# Mutating a minibinder against a Gp138 domain protein

The target was a phage protein Gp138 N-terminal domain-containing protein from Chitiniphilus eburneus, possibly a single domain of it. The binding site covered several strands and their neighboring loops.

Target sequence: MIGYDNRLIDAMLSGVLAALDGASNPAKVAIYPAPRPADGVPNAAPLVTVPLARPAGTVATGKLTLAPSADGLVLVEGDPAWCRICDGNDRLLLVADVAPQSAPGNAEIILNAERLYAGGAVRIVSGEIAPHG

Starting minibinder, 93 residues: SPFLNGLKRLRKLANDPEIPRDSYYSAFSSQLKYARAIFPDKEAKKLSKKERDEYIKIFEEFLKNLDKYGFTKDQTKSAKDLLEEILKYLKNN

Folding the sequences together gives this model.
């Protein structure tokens, strides 16, 4: 297993952040129910898409901390499990796991709700991206 | 159809002042991107005439009202391009 110094990890994550910010529109997090497909290609529209700010986050101490700009508008009821983190042109950069605060496990994206209800709102409480350590 | 119902919800909520415009645009954009992905695919479920007409109606309504949704210039341009492409696929089949 390769171990990376935080200065190198921060440089790599700064590249990810630059890619997220590379489109004219802000980046976003599209959230889906289980199962998480191996190829990262969803078989349905997302439950919710949460907009990110500009910049989409900050890089420090070996991690990219995402900065949501607003709550997500839930269009489809369901239990969130995974997400696509995309630039403003919906180009995929990352696939990550999603979990509620009540049972966060090792998920990169933590929500303030367990089940999402259509017409409701949801907030990303924490979004932290790190390469393996 | 869960997708059509989601689009109808999106239409219903378009001018809700309690919904931040970034939240609405992200939902709107994601629905258009999904539509763009599924309607050209020959392996996708074929639509009945009634279903196709319902989709055309709702996407045409979105296009007609696009300037009223509080989007930025870049958001409006991106959405317009997607809507026109989606409608081309739906109307040419």

The binder's second helix lay across target T49, P51, L73 and L75. Its first helix also met the two leucines, and its fourth reached the target loop holding S24 and N25. All structures and binding effects described here were computed predictions, not laboratory measurements. Each variant was built from, and compared with, the best design so far, called the incumbent.

## Variant 1: S29H and Y34K

In the binder's second helix, S29 had hydrogen-bonded to target K28, while Y34 had bonded to the backbone of target N43 and rested against A44 and A45. If tested, this pair was expected to come out far behind the incumbent. No reliable bound arrangement emerged, and the effects of the two mutations could not be separated.

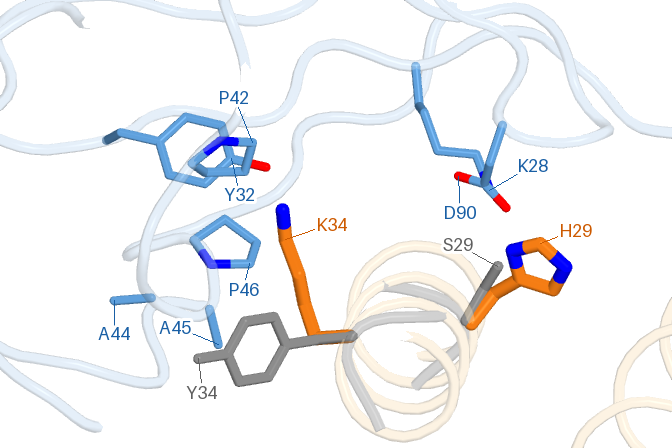
S29H and Y34K laid onto the earlier pose near target K28, A44 and A45, with old side chains gray, new ones orange and target residues blue. These views use one predicted model apiece and draw its polar contacts as dashes; only those that persist from model to model count as bonds in the text.

## Variant 2: S26A

Binder S26, in the second helix, had sat against the target strand at T49 and P51. Under S26A, predicted binding was far better, and this variant became the incumbent. Alanine touched the same residues, and binder D22 gained a hydrogen bond to target S69. A methyl group may have suited this snug spot better than a hydroxyl in this background, though the contacts hardly explained so large a gain.

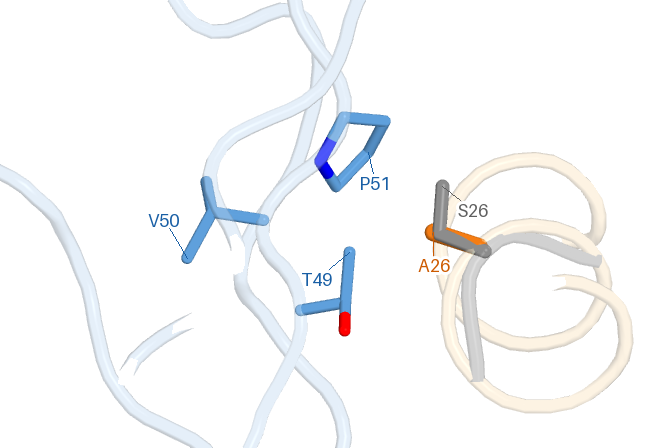
S26A beside target T49, V50 and P51.

## Variant 3: Y34M

Binder Y34 had covered target A44 and A45 and bonded to the N43 backbone. With Y34M applied, binding was predicted to drop sharply. The binder could no longer be placed with confidence. Methionine is hydrophobic but flexible, and probably could not replace a flat ring against this loop.

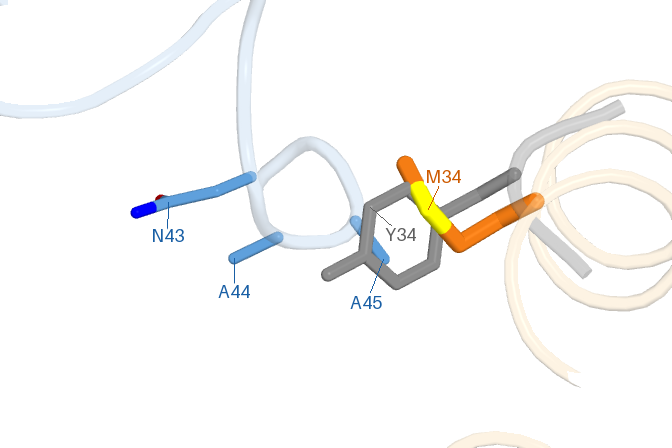
Y34M with target N43, A44 and A45.

## Variant 4: A27V

Binder A27, in the second helix, had nestled against target L73 and L75. Once A27V was introduced, the design became a much weaker binder in the prediction. Its position on the target was uncertain. Valine branches close to the backbone and likely needed more room than the leucines left.

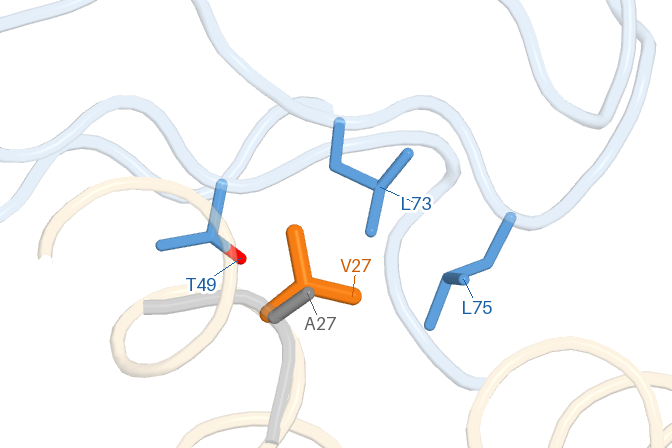
A27V superimposed on the earlier pose, with target T49, L73 and L75.

## Variant 5: S78P

Binder S78, in the fourth helix, had hydrogen-bonded to target N25. Carrying S78P, the binder was predicted to bind much like the incumbent, which stayed in place. Proline only grazed N25, and binder R9, D22 and Q75 lost hydrogen bonds, while the backbone of binder D74 gained one to N25. These polar contacts seemed dispensable or replaceable.

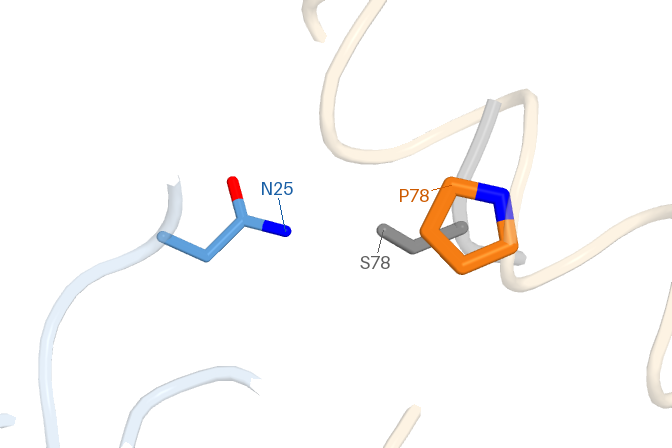
S78P next to target N25.

## Variant 6: S30R

Binder S30, in the second helix, had touched and hydrogen-bonded to target T49. Compared with the incumbent, S30R produced far looser predicted binding. No convincing complex formed. Arginine may have been too long, and its positive charge could have been repelled by nearby target K28 and R84.

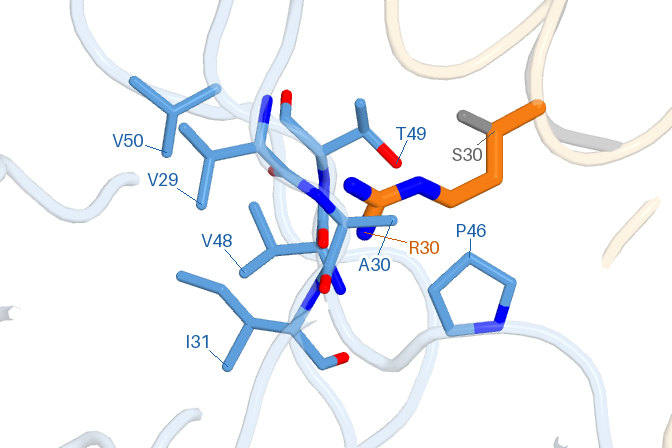
S30R laid onto the earlier pose, among target A30, P46 and T49.

## Variant 7: R9I

Binder R9, in the first helix, had leaned on target L75 and A118 and bonded to the L75 backbone. In a test, R9I was expected to finish about level with the incumbent, and it was not kept. Isoleucine retained both packing partners without the hydrogen bond, and binder Y34 and Q75 also lost theirs. Nonpolar contact appeared sufficient here.

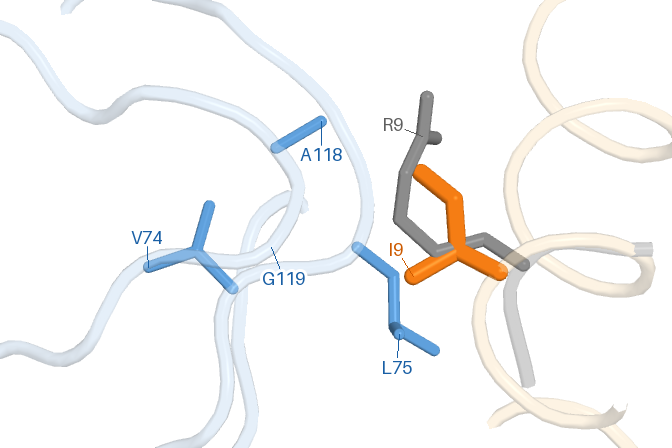
R9I near target L75 and A118.

## Variant 8: A26S and Y34F

Binder A26 had met target T49 and P51, and binder Y34 the target loop from N43 to A45. Under these mutations, computed binding was far worse. Serine kept alanine's neighbors, phenylalanine lay along the loop without a hydrogen bond, and binder D22 lost its bond to target S69. Undoing S26A could have accounted for the decline, so this said little about phenylalanine.

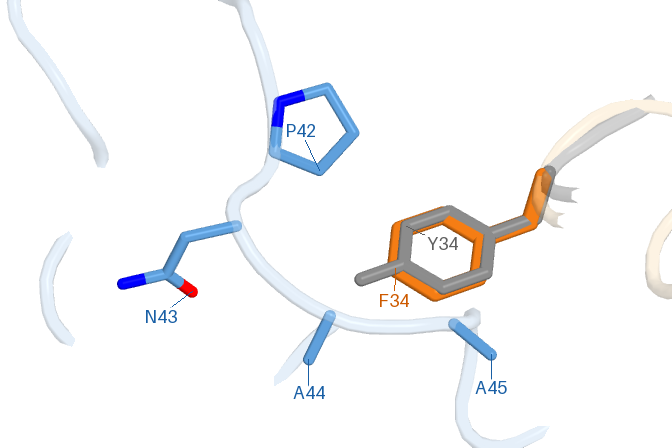
Y34F against target P42, N43, A44 and A45.

## Variant 9: G6D and Q31A

Binder G6, in the first helix, had just brushed target L75, against which binder Q31 had packed from the second. With both mutations applied, predicted binding stayed roughly flat, and neither was retained. Aspartate skimmed target L75 and V76, and alanine still reached L75. Binder S30 gained contact with target P46, while binder F3, R9 and D22 lost contacts. The full glutamine side chain seemed unnecessary, at least in this pairing.

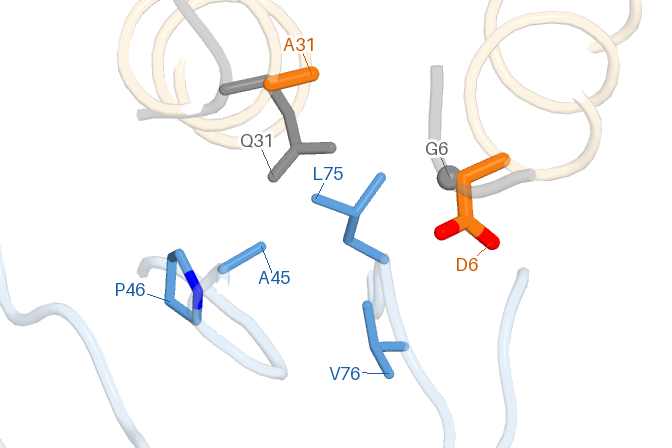
G6D and Q31A with target A45, P46, L75 and V76.

## Variant 10: R9Y

Binder R9 had engaged target L75 through both packing and a hydrogen bond, and had also touched A118. Once R9Y was introduced, the design was modelled as a weaker binder. Tyrosine kept only A118, and binder Y34 lost its bond to target N43. Since isoleucine had been tolerated, letting go of L75 altogether was the likelier cost.

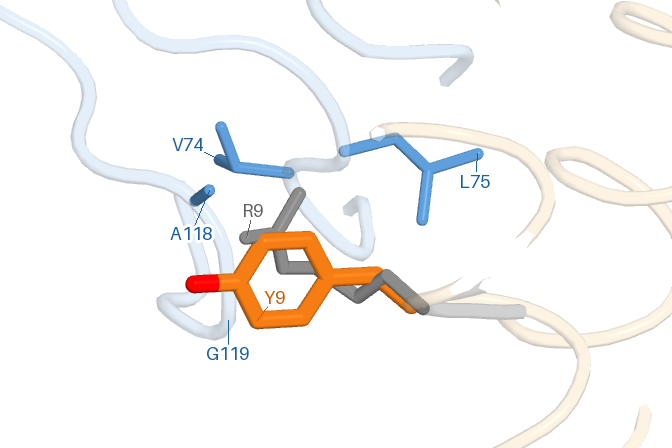
R9Y beside target V74, L75, A118 and G119.

## Variant 11: A26L

Binder A26 had fitted closely against target T49 and P51. Carrying A26L, the binder was predicted to bind far worse than the incumbent. It found no dependable placement, probably because leucine's bulk held the helix away from the strand.

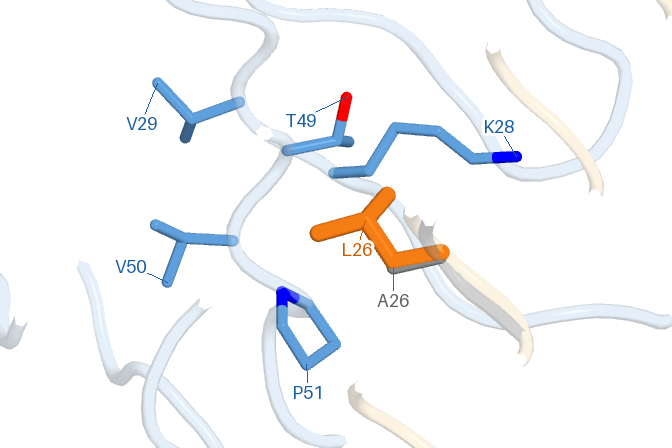
A26L overlaid on the earlier pose at target T49, V50 and P51.

## Variant 12: Y34I

The ring of binder Y34 had lain over target A44 and A45, with a hydrogen bond to N43. Relative to the incumbent, Y34I gave much looser computed binding. The complex was left poorly defined. Together with the methionine result, this suggested that the loop favored an aromatic shape over hydrophobicity alone.

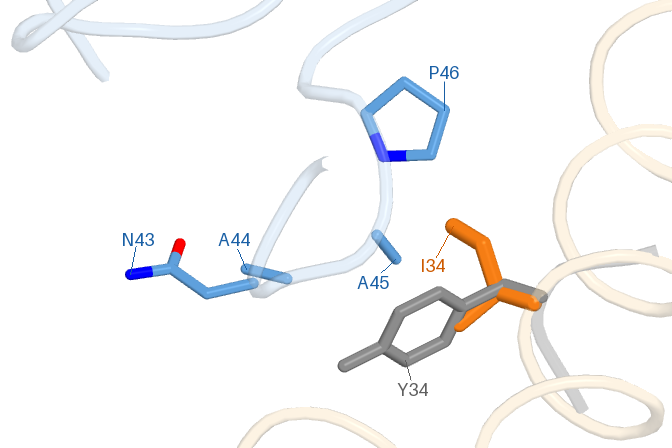
Y34I laid onto the earlier pose by target N43, A44, A45 and P46.

## Variant 13: S30E and K33V

Binder S30 had bonded to target T49, and binder K33, a helical turn along, had touched target D90. If tested, the pair was expected to come out ahead of the incumbent, and both mutations were carried forward.

Glutamate formed salt bridges with target K28 and R84, hydrogen-bonded to Y32, and packed against A30, Y32, P46 and T49. Valine stayed on target D90. Binder Y34 traded its N43 bond for contact with target P42 and P46, and binder D74 bonded to target S24. Binder D22 lost its bond to target S69, and binder A27 left target L73. Charge pairing by glutamate was a plausible source of the gain, but neither mutation was tried alone.

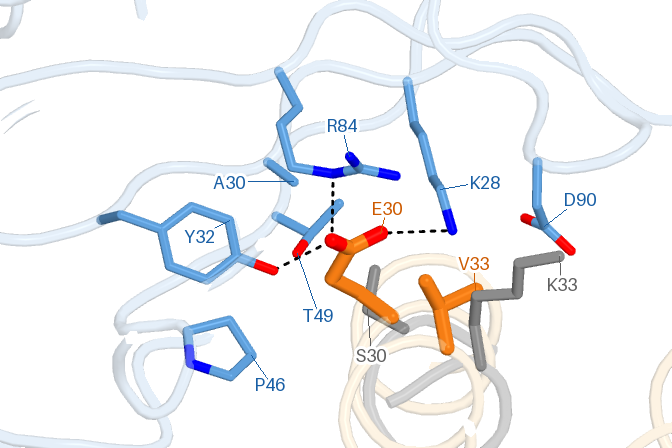
S30E and K33V among target K28, Y32, T49, R84 and D90.

## Variant 14: S23I

Binder S23, near the start of the second helix, had hydrogen-bonded to the backbone of target D71. Under S23I, modelled binding was far worse. Isoleucine touched target A70 instead. Binder I19, P20 and D22 came away from target L73, A70 and P51, respectively, although binder Q31 gained target P46. The larger side chain, unable to hydrogen-bond, seemed to pry up this end of the helix.

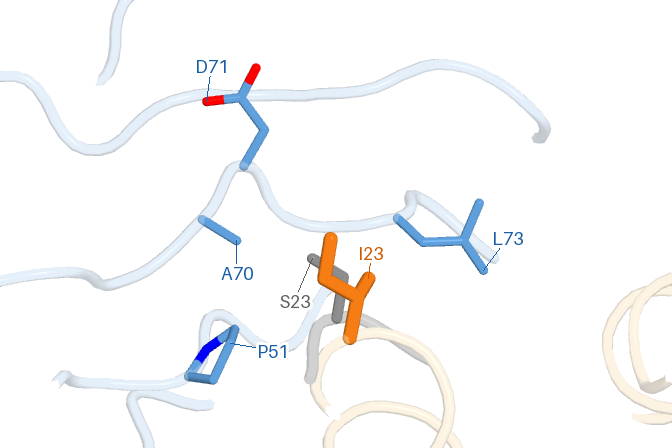
S23I near target P51, A70, D71 and L73.

## Variant 15: A26K

Binder A26 had remained tucked against target T49 and P51. With A26K applied, binding was predicted to fall steeply. No trustworthy docking resulted. As with leucine, crowding was the likely cause, perhaps compounded by a positive charge near target K28.

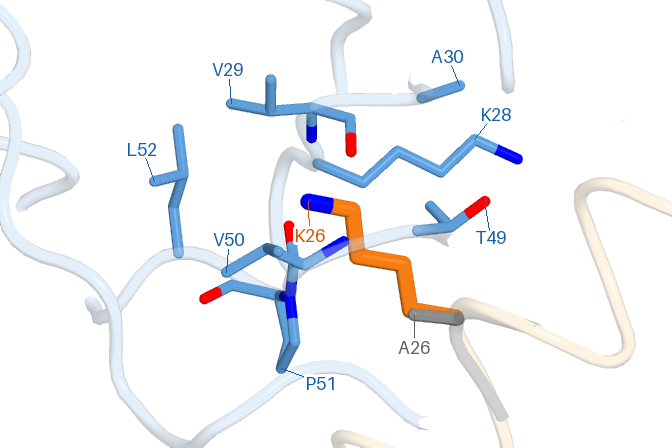
A26K superimposed on the earlier pose, with target K28, T49 and P51.

## Variant 16: Y34F

In this incumbent, binder Y34 had rested on target P42, A44, A45 and P46 without a hydrogen bond. Once Y34F was introduced, the binder was predicted to be neither appreciably tighter nor weaker, so tyrosine stayed. Phenylalanine preserved all those contacts, suggesting that the ring mattered here and the hydroxyl added little.

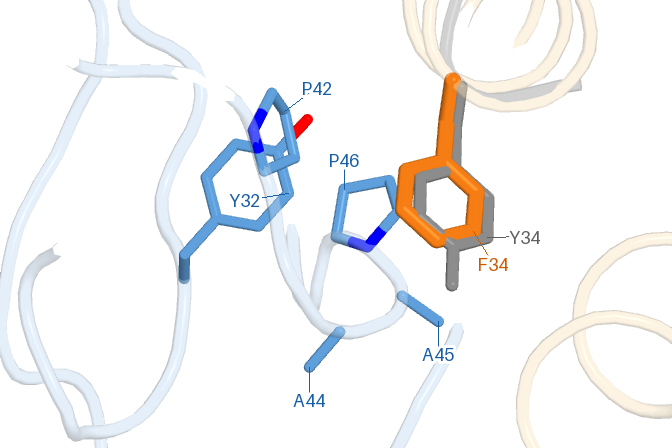
Y34F with target P42, A44, A45 and P46.

## Variant 17: G6I and A26Q

Binder G6 had made glancing contact with target L75 and V76, while binder A26 had pressed on target T49 and P51. Carrying both mutations, the binder was expected to bind far worse than the incumbent. Its bound position was unresolved. Glutamine fitted the pattern of oversized residues at position 26, but a contribution from G6I could not be excluded.

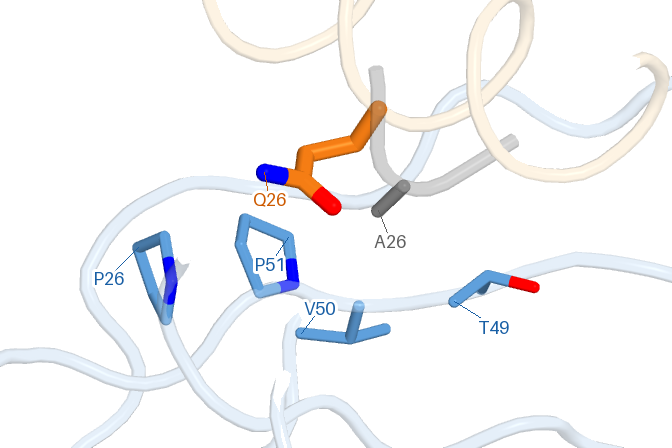
A26Q beside target P26, T49, V50 and P51.

## Variant 18: A26S

The methyl group of binder A26 had faced target T49 and P51. Compared with the incumbent, A26S produced roughly equivalent predicted binding, and alanine was retained. Serine kept both contacts and added a hydrogen bond to the T49 backbone. That bond, absent from the earlier serine designs, may have offset the cost of burying a hydroxyl now that binder E30 and V33 were present.

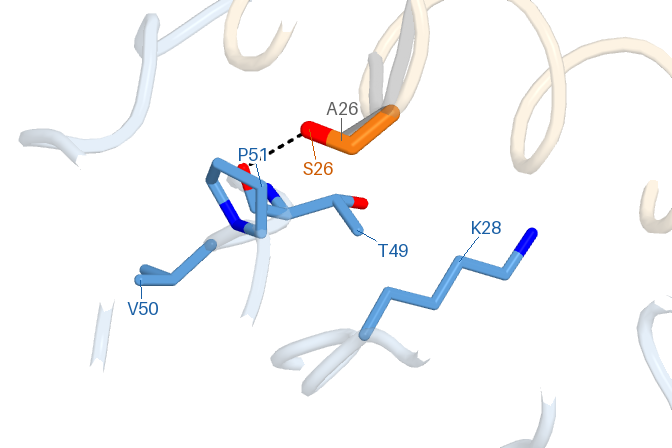
A26S near target K28, T49, V50 and P51.

## Variant 19: Q75H

Binder Q75, in the fourth helix, had bonded through its backbone to target N25. If tested, Q75H was expected to fall behind the incumbent. Histidine lay against N25 without that bond. The contacts did not explain the decline, since S78P and R9I had shed the same bond at no clear cost.

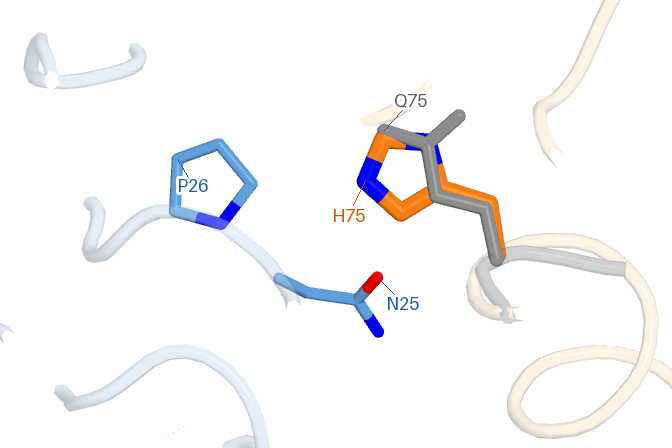
Q75H next to target N25 and P26.

## The design with S26A, S30E and K33V

Variant 13 was the best overall. It had a confidently modelled interface and was predicted to bind far better than the starting design.

Its sequence: SPFLNGLKRLRKLANDPEIPRDSYYAAFSEQLVYARAIFPDKEAKKLSKKERDEYIKIFEEFLKNLDKYGFTKDQTKSAKDLLEEILKYLKNN

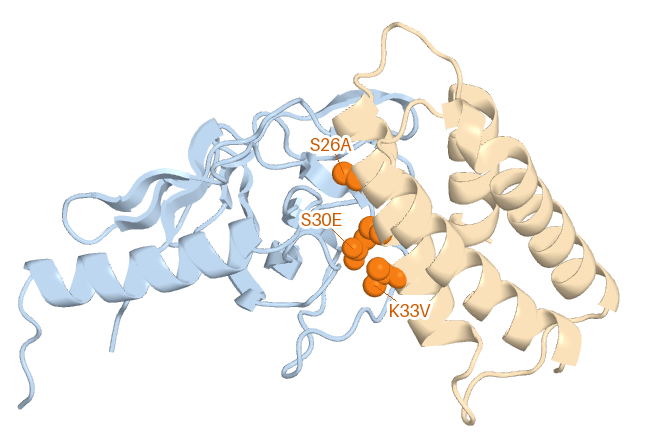
The whole final complex, with the target pale blue, the binder pale orange and side chains that differ from the start as orange spheres.

## What the predictions favored

The binder's second helix carried the core of the interface. The predictions favored small residues where it approached the target closely: a hydrogen-bonding serine at 23 by target D71, alanine at 26 against target T49 and P51, and alanine at 27 against target L75. Serine matched alanine at 26 only in the later background.

Farther along, they favored glutamate at binder position 30, facing target K28, R84 and Y32, together with valine at 33. Position 34 called for an aromatic ring, tyrosine or phenylalanine, over the target loop from P42 to P46. At the edges, binder position 9 did best with a side chain that reached target L75, either arginine or isoleucine, and glutamine was preferred to histidine at binder position 75.

The binder changes most worth avoiding, by these predictions, were added bulk at 23, 26 or 27, arginine at 30, and loss of the ring at 34.